Client: Which surface of the target does this nanobody cover?

Consultant: The target is a putative pre-16S rRNA nuclease from Actinomycetota, possibly one domain of the protein. The binder covers a helix face, the neighbouring strands and nearby loops, and reaches a second helix. All structures and binding changes here come from computation, with no measurement to confirm them.

Client: Here are the sequences, numbered sequentially rather than by an antibody scheme.

Target: MTRALGVDLGSKRIGLAVSDRSGTIASPLSVLARSKSRRHDLAEIARIARDEEAEVIVVGLPLSMNGEHGAAAKAAVKEADRLATVVDVPVEMHDERLTTVTADRSMIEADMRAPERRKVVDKVAAAIMLQAWLDSRRARGAS

Starting nanobody: QVQLVESGGGLVQPGRSLRLSCAASGYISSDALMAWYRQAPGKQRELVASISSSKVTYYADSVKGRFTISRDNGKNTVYLQMNSLKPEDTAVYYCNVDYGNYWGQGTQVTVSS

Predicted structure:
């Protein structure tokens, strides 16, 4: 059983999600606006991870659709690497390509106002990514 | 400028294990990503696992729980422990450093009864 924090590293906002303690269901948690300081943003993620008692942090890896590391993926790896230096739990990455393609966006559909839609989209995306990671562990039967 | 020397490939029966290693000579940046890719006949090369200098890991879903990537920053060496090997793991495995900037020659892994 694993309490996990999901992190979607966006250019303007960071989406956060958390699993239940059984490591079965991911739920949206919050959205952090990017500050001018990457160090400050990472410290904020580390604080939230401690407050949520996360045992693992799962960061989205936005690979290109052909599976290559584009600029976004390289930036995500670099930021996750720095996060790992300020937390006491493992940091893993999870491929976002399949979660993006298969995501059900019904709750995010057109009737929401654009500013609220963006906040909802960011933390829902984190939760979808984290849910895929949890499901992947259970499907193998070893995690 | 960077040379990658791979070892550890071979022919094994299903269910067995292999350990790949890859040593980088020359300078690599302190934040270089080290990774293993594989390419089966008729398929595109795919990322199998990667590990950052601070040990942030990624695994393809097909190998999670069976493969473990690790690195020794002092030796600039990356390892892939491959357990519970399946015929579907048969491929040429390539060491990669710094997002495709440096590639090894590849080592054949064949899993067959």
């Amino acid at each position: 059983m694993t309490r996990a924090l999901g992190v979607d590293l966006g250019s303007k906002r960071i989406g956060l999600a958390v699993s239940d303690r059984s490591g079965t269901i991911a739920s949206p948690l919050s959205v952090l606006a990017r500050s001018k300081s990457r160090r400050h943003d990472l410290a904020e993620i580390a604080r939230i991870a401690r407050d949520e008692e996360a045992e693992v942090i799962v960061v989205g890896l936005p690979l290109s659709m052909n599976g290559e590391h584009g600029a976004a993926a390289k930036a995500a790896v670099k930021e996750a690497d720095r996060l790992a230096t300020v937390v006491d739990v493992p940091v893993e990455m999870h491929d976002e390509r399949l979660t993006t393609v298969t995501a059900d966006r019904s709750m995010i559909e057109a009737d929401m106002r654009a500013p609220e839609r963006r906040k909802v989209v960011d933390k829902v995306a984190a939760a979808i990514m984290l849910q895929a990671w949890l499901d992947s562990r259970r499907a193998r039967g070893a995690s | 400028q960077v040379q990658l020397v791979e070892s550890g490939g071979g022919l094994v029966q299903p269910g067995r294990s292999l350990r790949l290693s890859c040593a980088a000579s020359g300078y690599i940046s302190s934040d270089a990503l080290m990774a293993w890719y594989r390419q089966a006949p008729g398929k595109q090369r795919e990322l199998v696992a990667s590990i950052s200098s601070s040990k942030v890991t990624y695994y393809a879903d097909s190998v999670k729980g069976r493969f473990t990537i690790s690195r020794d920053n002092g030796k600039n060496t990356v390892y892939l422990q491959m357990n519970s090997l399946k015929p579907e793991d048969t491929a040429v495995y390539y060491c990669n450093v710094d997002y495709g900037n440096y590639w090894g020659q590849g080592t054949q892994v064949t899993v067959s009864s």

What does L33→F/Y58→F/Y99→R do?

Consultant: Binder L33, in CDR1, touches target H69. Y58, in CDR2, lies against target L61, M93 and D95, and Y99, in CDR3, against H69, K74 and V77. Predicted binding is greatly reduced, with no reliable placement of the binder. Arginine near K74 could be repelled, but the mutations cannot be separated.

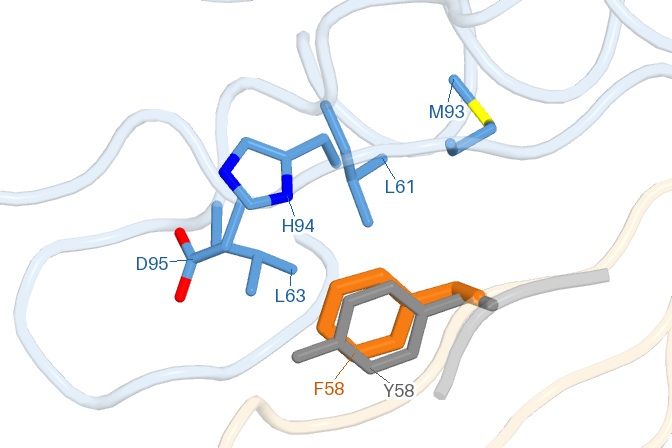
Y58→F near target L61, M93 and D95, with the old side chain gray, the new one orange and target residues blue. Dashes in these pictures mark polar contacts in a single prediction; the text goes by what most predictions agree on, which may be fewer bonds.

Client: And K55→P/V56→L/Y99→H?

Consultant: In CDR2, K55 grazes target V91, while V56 nestles against A80, V91 and M93. Y99 meets the target's helix and loop. This is a much poorer predicted binder, and its position is uncertain. Proline may distort CDR2, or leucine may crowd the site.

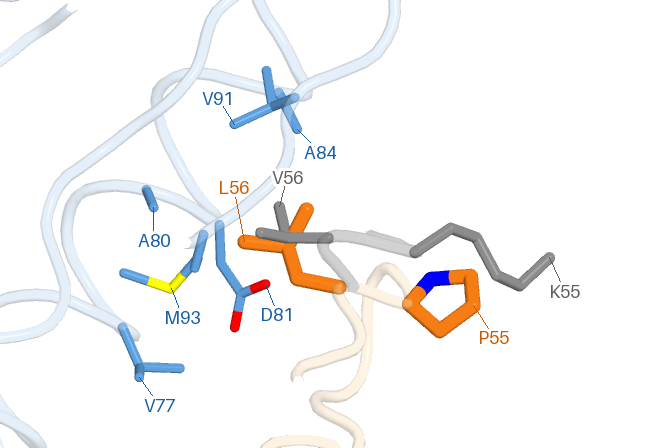
V56→L and K55→P near target A80, V91 and M93.

Client: What about D31→N/S52→F/Y99→E?

Consultant: D31, in CDR1, has no steady partner, S52 hydrogen-bonds to target D81, and Y99 leans on H69, K74 and V77. Computed binding goes down sharply, leaving no dependable complex. Phenylalanine cannot make serine's side-chain bond, which is one possible cause among several.

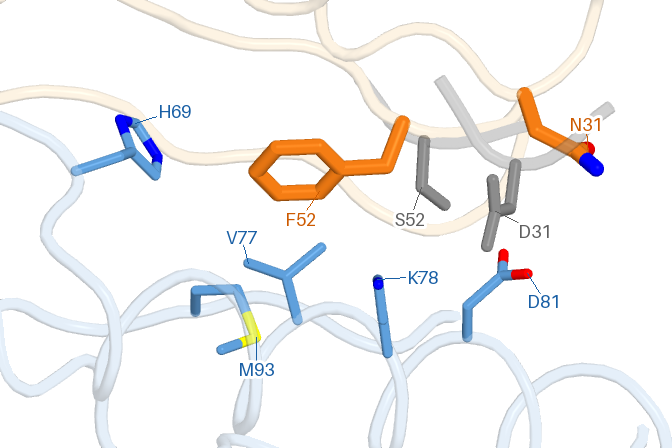
S52→F and D31→N near target V77, K78 and D81.

Client: What happens with Y99→I alone?

Consultant: The tyrosine spans target H69, K74 and V77, and replacing it brings a large predicted loss. Isoleucine still meets H69 and K74 but misses V77. A broad ring probably covers this surface better than a short, branched chain.

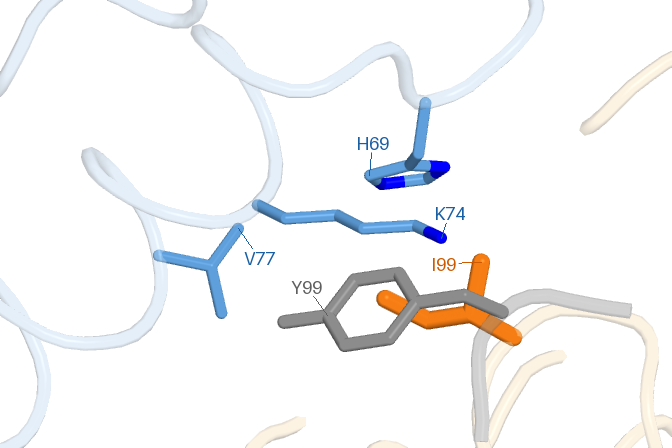
Y99→I beside target H69, K74 and V77.

Client: And S52→H?

Consultant: S52 sits close against target D81, hydrogen-bonded to it. Predicted binding is far weaker, and no convincing arrangement emerges. Histidine can donate a hydrogen bond too, so its bulk is the likelier problem.

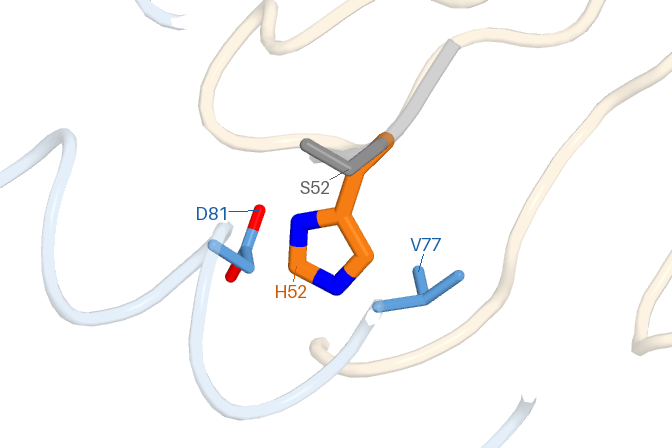
S52→H overlaid on the earlier pose, beside target V77 and D81.

Client: How does Y58→T fare?

Consultant: Y58 rests across the target's strand residues L61, M93 and D95. The variant is a poorer predicted binder. Threonine keeps only L61, and the hydrogen bond from binder framework D61 to target S136 disappears. Threonine seems too short to cover the patch.

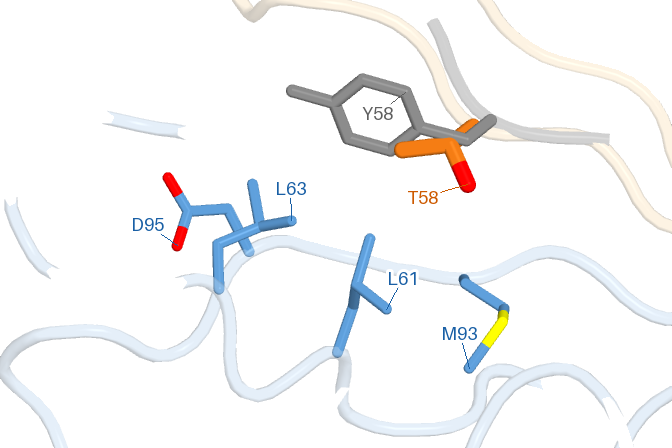
Y58→T beside target L61, M93 and D95.

Client: What about D31→E/S54→T/Y99→F?

Consultant: D31 has no lasting contact, S54 bonds to target D81 through backbone and side chain, and Y99 touches H69, K74 and V77. Predicted binding is reduced. E31 brushes K78, T54 still bonds to D81, and F99 keeps tyrosine's partners. However, binder S53 loses its bond to D81 and S52 fits less closely there. Threonine's methyl might unsettle the loop, though no mutation is isolated.

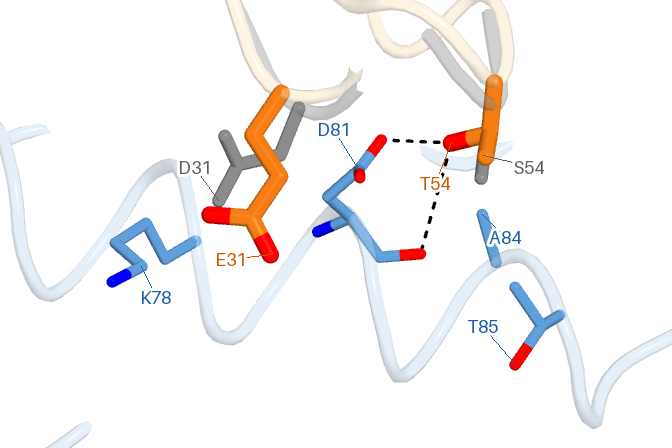
S54→T and D31→E near target K78 and D81.

Client: And S54→E/Y58→F/Y99→G?

Consultant: S54 holds target D81, Y58 covers the strands, and Y99 reaches H69, K74 and V77. Computed binding goes down steeply. E54 touches D81 and T85 without the hydrogen bonds, and G99 only skims K74. F58 adds L63 and H94, and binder L47 meets H69, but S52's close fit and the D61 bond to S136 are lost. Placing acid against acid and removing the CDR3 ring are both plausible costs.

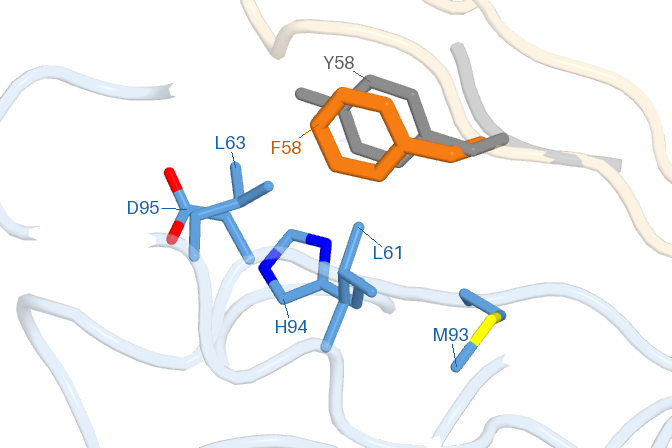
Y58→F among target L61, L63, M93, H94 and D95.

Client: What does Y99→N do by itself?

Consultant: It removes the ring lying against target H69, K74 and V77. The predicted loss is large. Asparagine finds no steady partner. Binder L47 now meets H69 and Y58 meets L63, while S53's bond to D81, S52's close fit and D61's bond to S136 go. This suggests that the ring helps seat the whole binder.

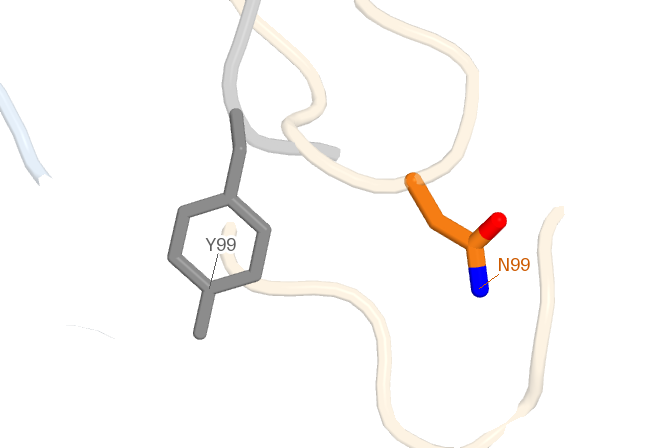
Y99→N with the old binder overlaid on the new pose, and no target residue close enough to draw.

Client: How about S54→H?

Consultant: S54 makes backbone and side-chain hydrogen bonds to target D81. Predicted binding is improved, and this variant becomes the template on which further mutations are made. H54 keeps those bonds and also reaches T85. It probably adds contact along the helix while still offering the acid a donor.

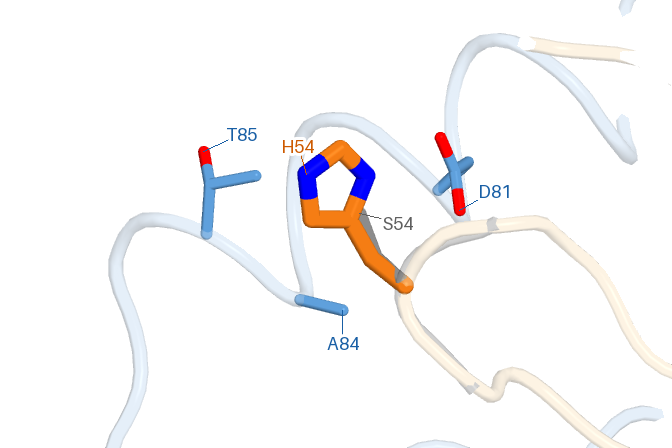
S54→H beside target D81, A84 and T85.

Client: On that template, what does S52→D/T57→L/Y99→K do?

Consultant: S52 bonds to target D81, T57 pairs its backbone with V91 and M93, and Y99 now touches H69 and K74. Predicted binding is much weaker, without a trustworthy placement. Like charges may be responsible, since aspartate would face D81 and lysine K74.

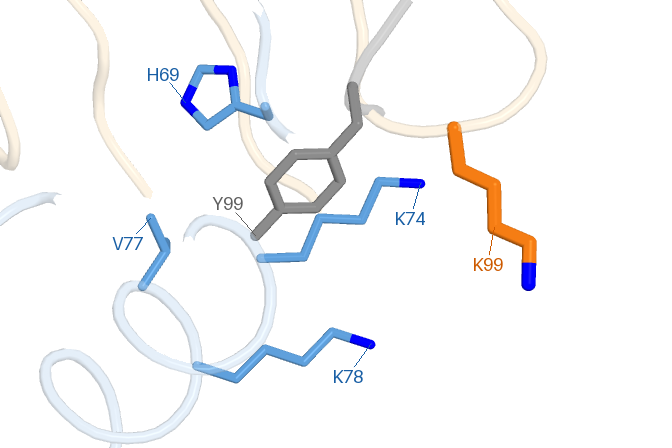
Y99→K overlaid on the earlier pose, near target H69, K74 and V77.

Client: And H54→D/Y58→F/Y99→N?

Consultant: H54 engages target D81 and T85, Y58 lies over L61, M93 and D95, and Y99 meets H69 and K74. The result is a far poorer predicted binder with no settled position. Y99→N is costly even alone, and an acid beside D81 may compound it.

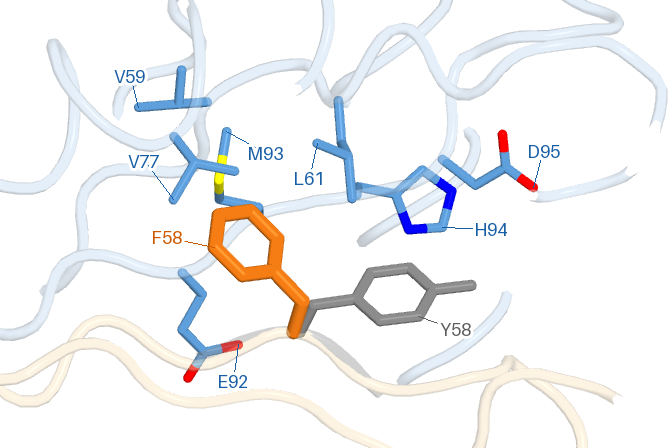
Y58→F overlaid on the earlier pose, near target L61, M93 and D95.

Client: What about S53→L/T57→S/Y58→F?

Consultant: S53 hydrogen-bonds to target D81, T57 pairs with the backbone of V91 and M93, and Y58 contacts L61, M93 and D95. Computed binding goes up, and all three mutations join H54 in the template. L53 bonds to D81 through its backbone, S57 retains the M93 pairing, and F58 adds H94. The hydroxyls at 53 and 58 appear dispensable, but the gain belongs to the set as a whole.

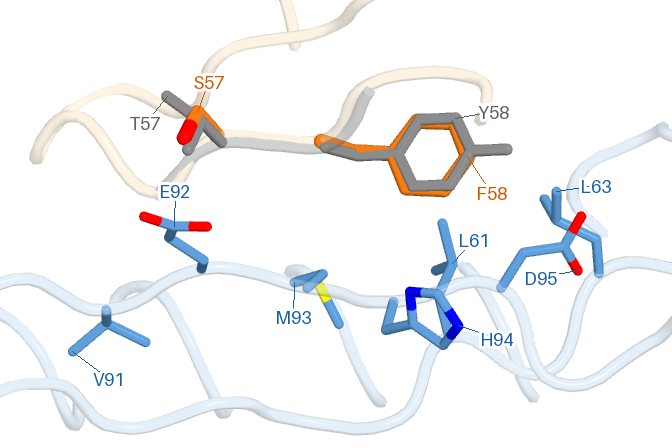
Y58→F and T57→S near target L61, M93, H94 and D95.

Client: And F58→M?

Consultant: F58 spreads over target L61, M93, H94 and D95. Predicted binding is essentially unchanged, so the template keeps phenylalanine. Methionine touches only L61 and M93, while binder D61 regains its bond to S136. That bond may compensate, or covering the nonpolar pair may matter more than having a ring.

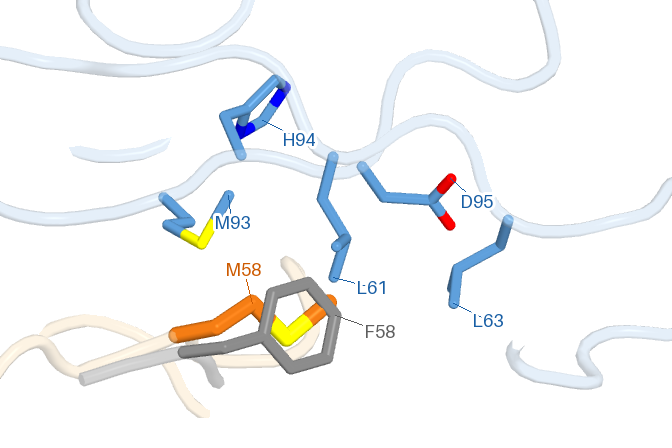
F58→M near target L61, M93, H94 and D95.

Client: What does S52→N/V56→I/S57→T do?

Consultant: S52 bonds to target D81, V56 fits against A80, V91, E92 and M93, and S57 pairs with M93's backbone. There is a large predicted loss, and the complex cannot be placed with confidence. Earlier templates accommodate T57, so crowding at 52 or 56 seems more likely.

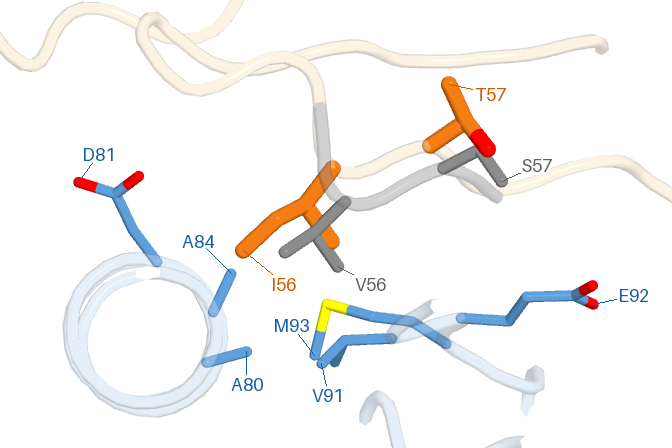
V56→I and S57→T near target A80, V91, E92 and M93.

Client: Which design comes out best overall?

Consultant: The one carrying S53→L/S54→H/T57→S/Y58→F. It is a far better predicted binder than the start, and its modelled interface is confident.

Final nanobody: QVQLVESGGGLVQPGRSLRLSCAASGYISSDALMAWYRQAPGKQRELVASISLHKVSFYADSVKGRFTISRDNGKNTVYLQMNSLKPEDTAVYYCNVDYGNYWGQGTQVTVSS

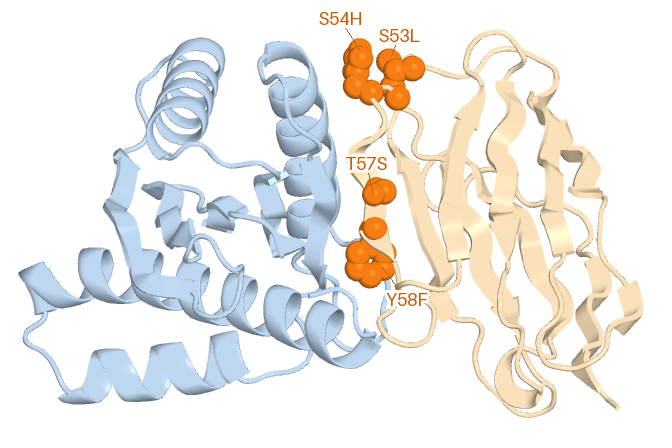
The whole final complex, with the target pale blue, the binder pale orange and the changed side chains as orange spheres.

Client: So what does this target want from a binder?

Consultant: The predictions favor a CDR2 that surrounds target D81 with hydrogen bonds, using small serine at 52, the backbone at 53, and histidine at 54, which also reaches T85. Along the strands, they favor valine at 56, backbone pairing from 57 to M93, and a sizeable nonpolar side chain at 58, phenylalanine or methionine, over L61 and M93. Tyrosine is preferred at 99, against H69 and K74. Around these, binder L33 touches H69, D31 forms a salt bridge with K78, and framework K64 bonds to H94.

They argue against bulk at 52, a short side chain at 58 and removing the ring at 99. Acids facing D81, positive charges near K74 and enlargement at 56 also look unfavorable, though that evidence comes only from combined mutations.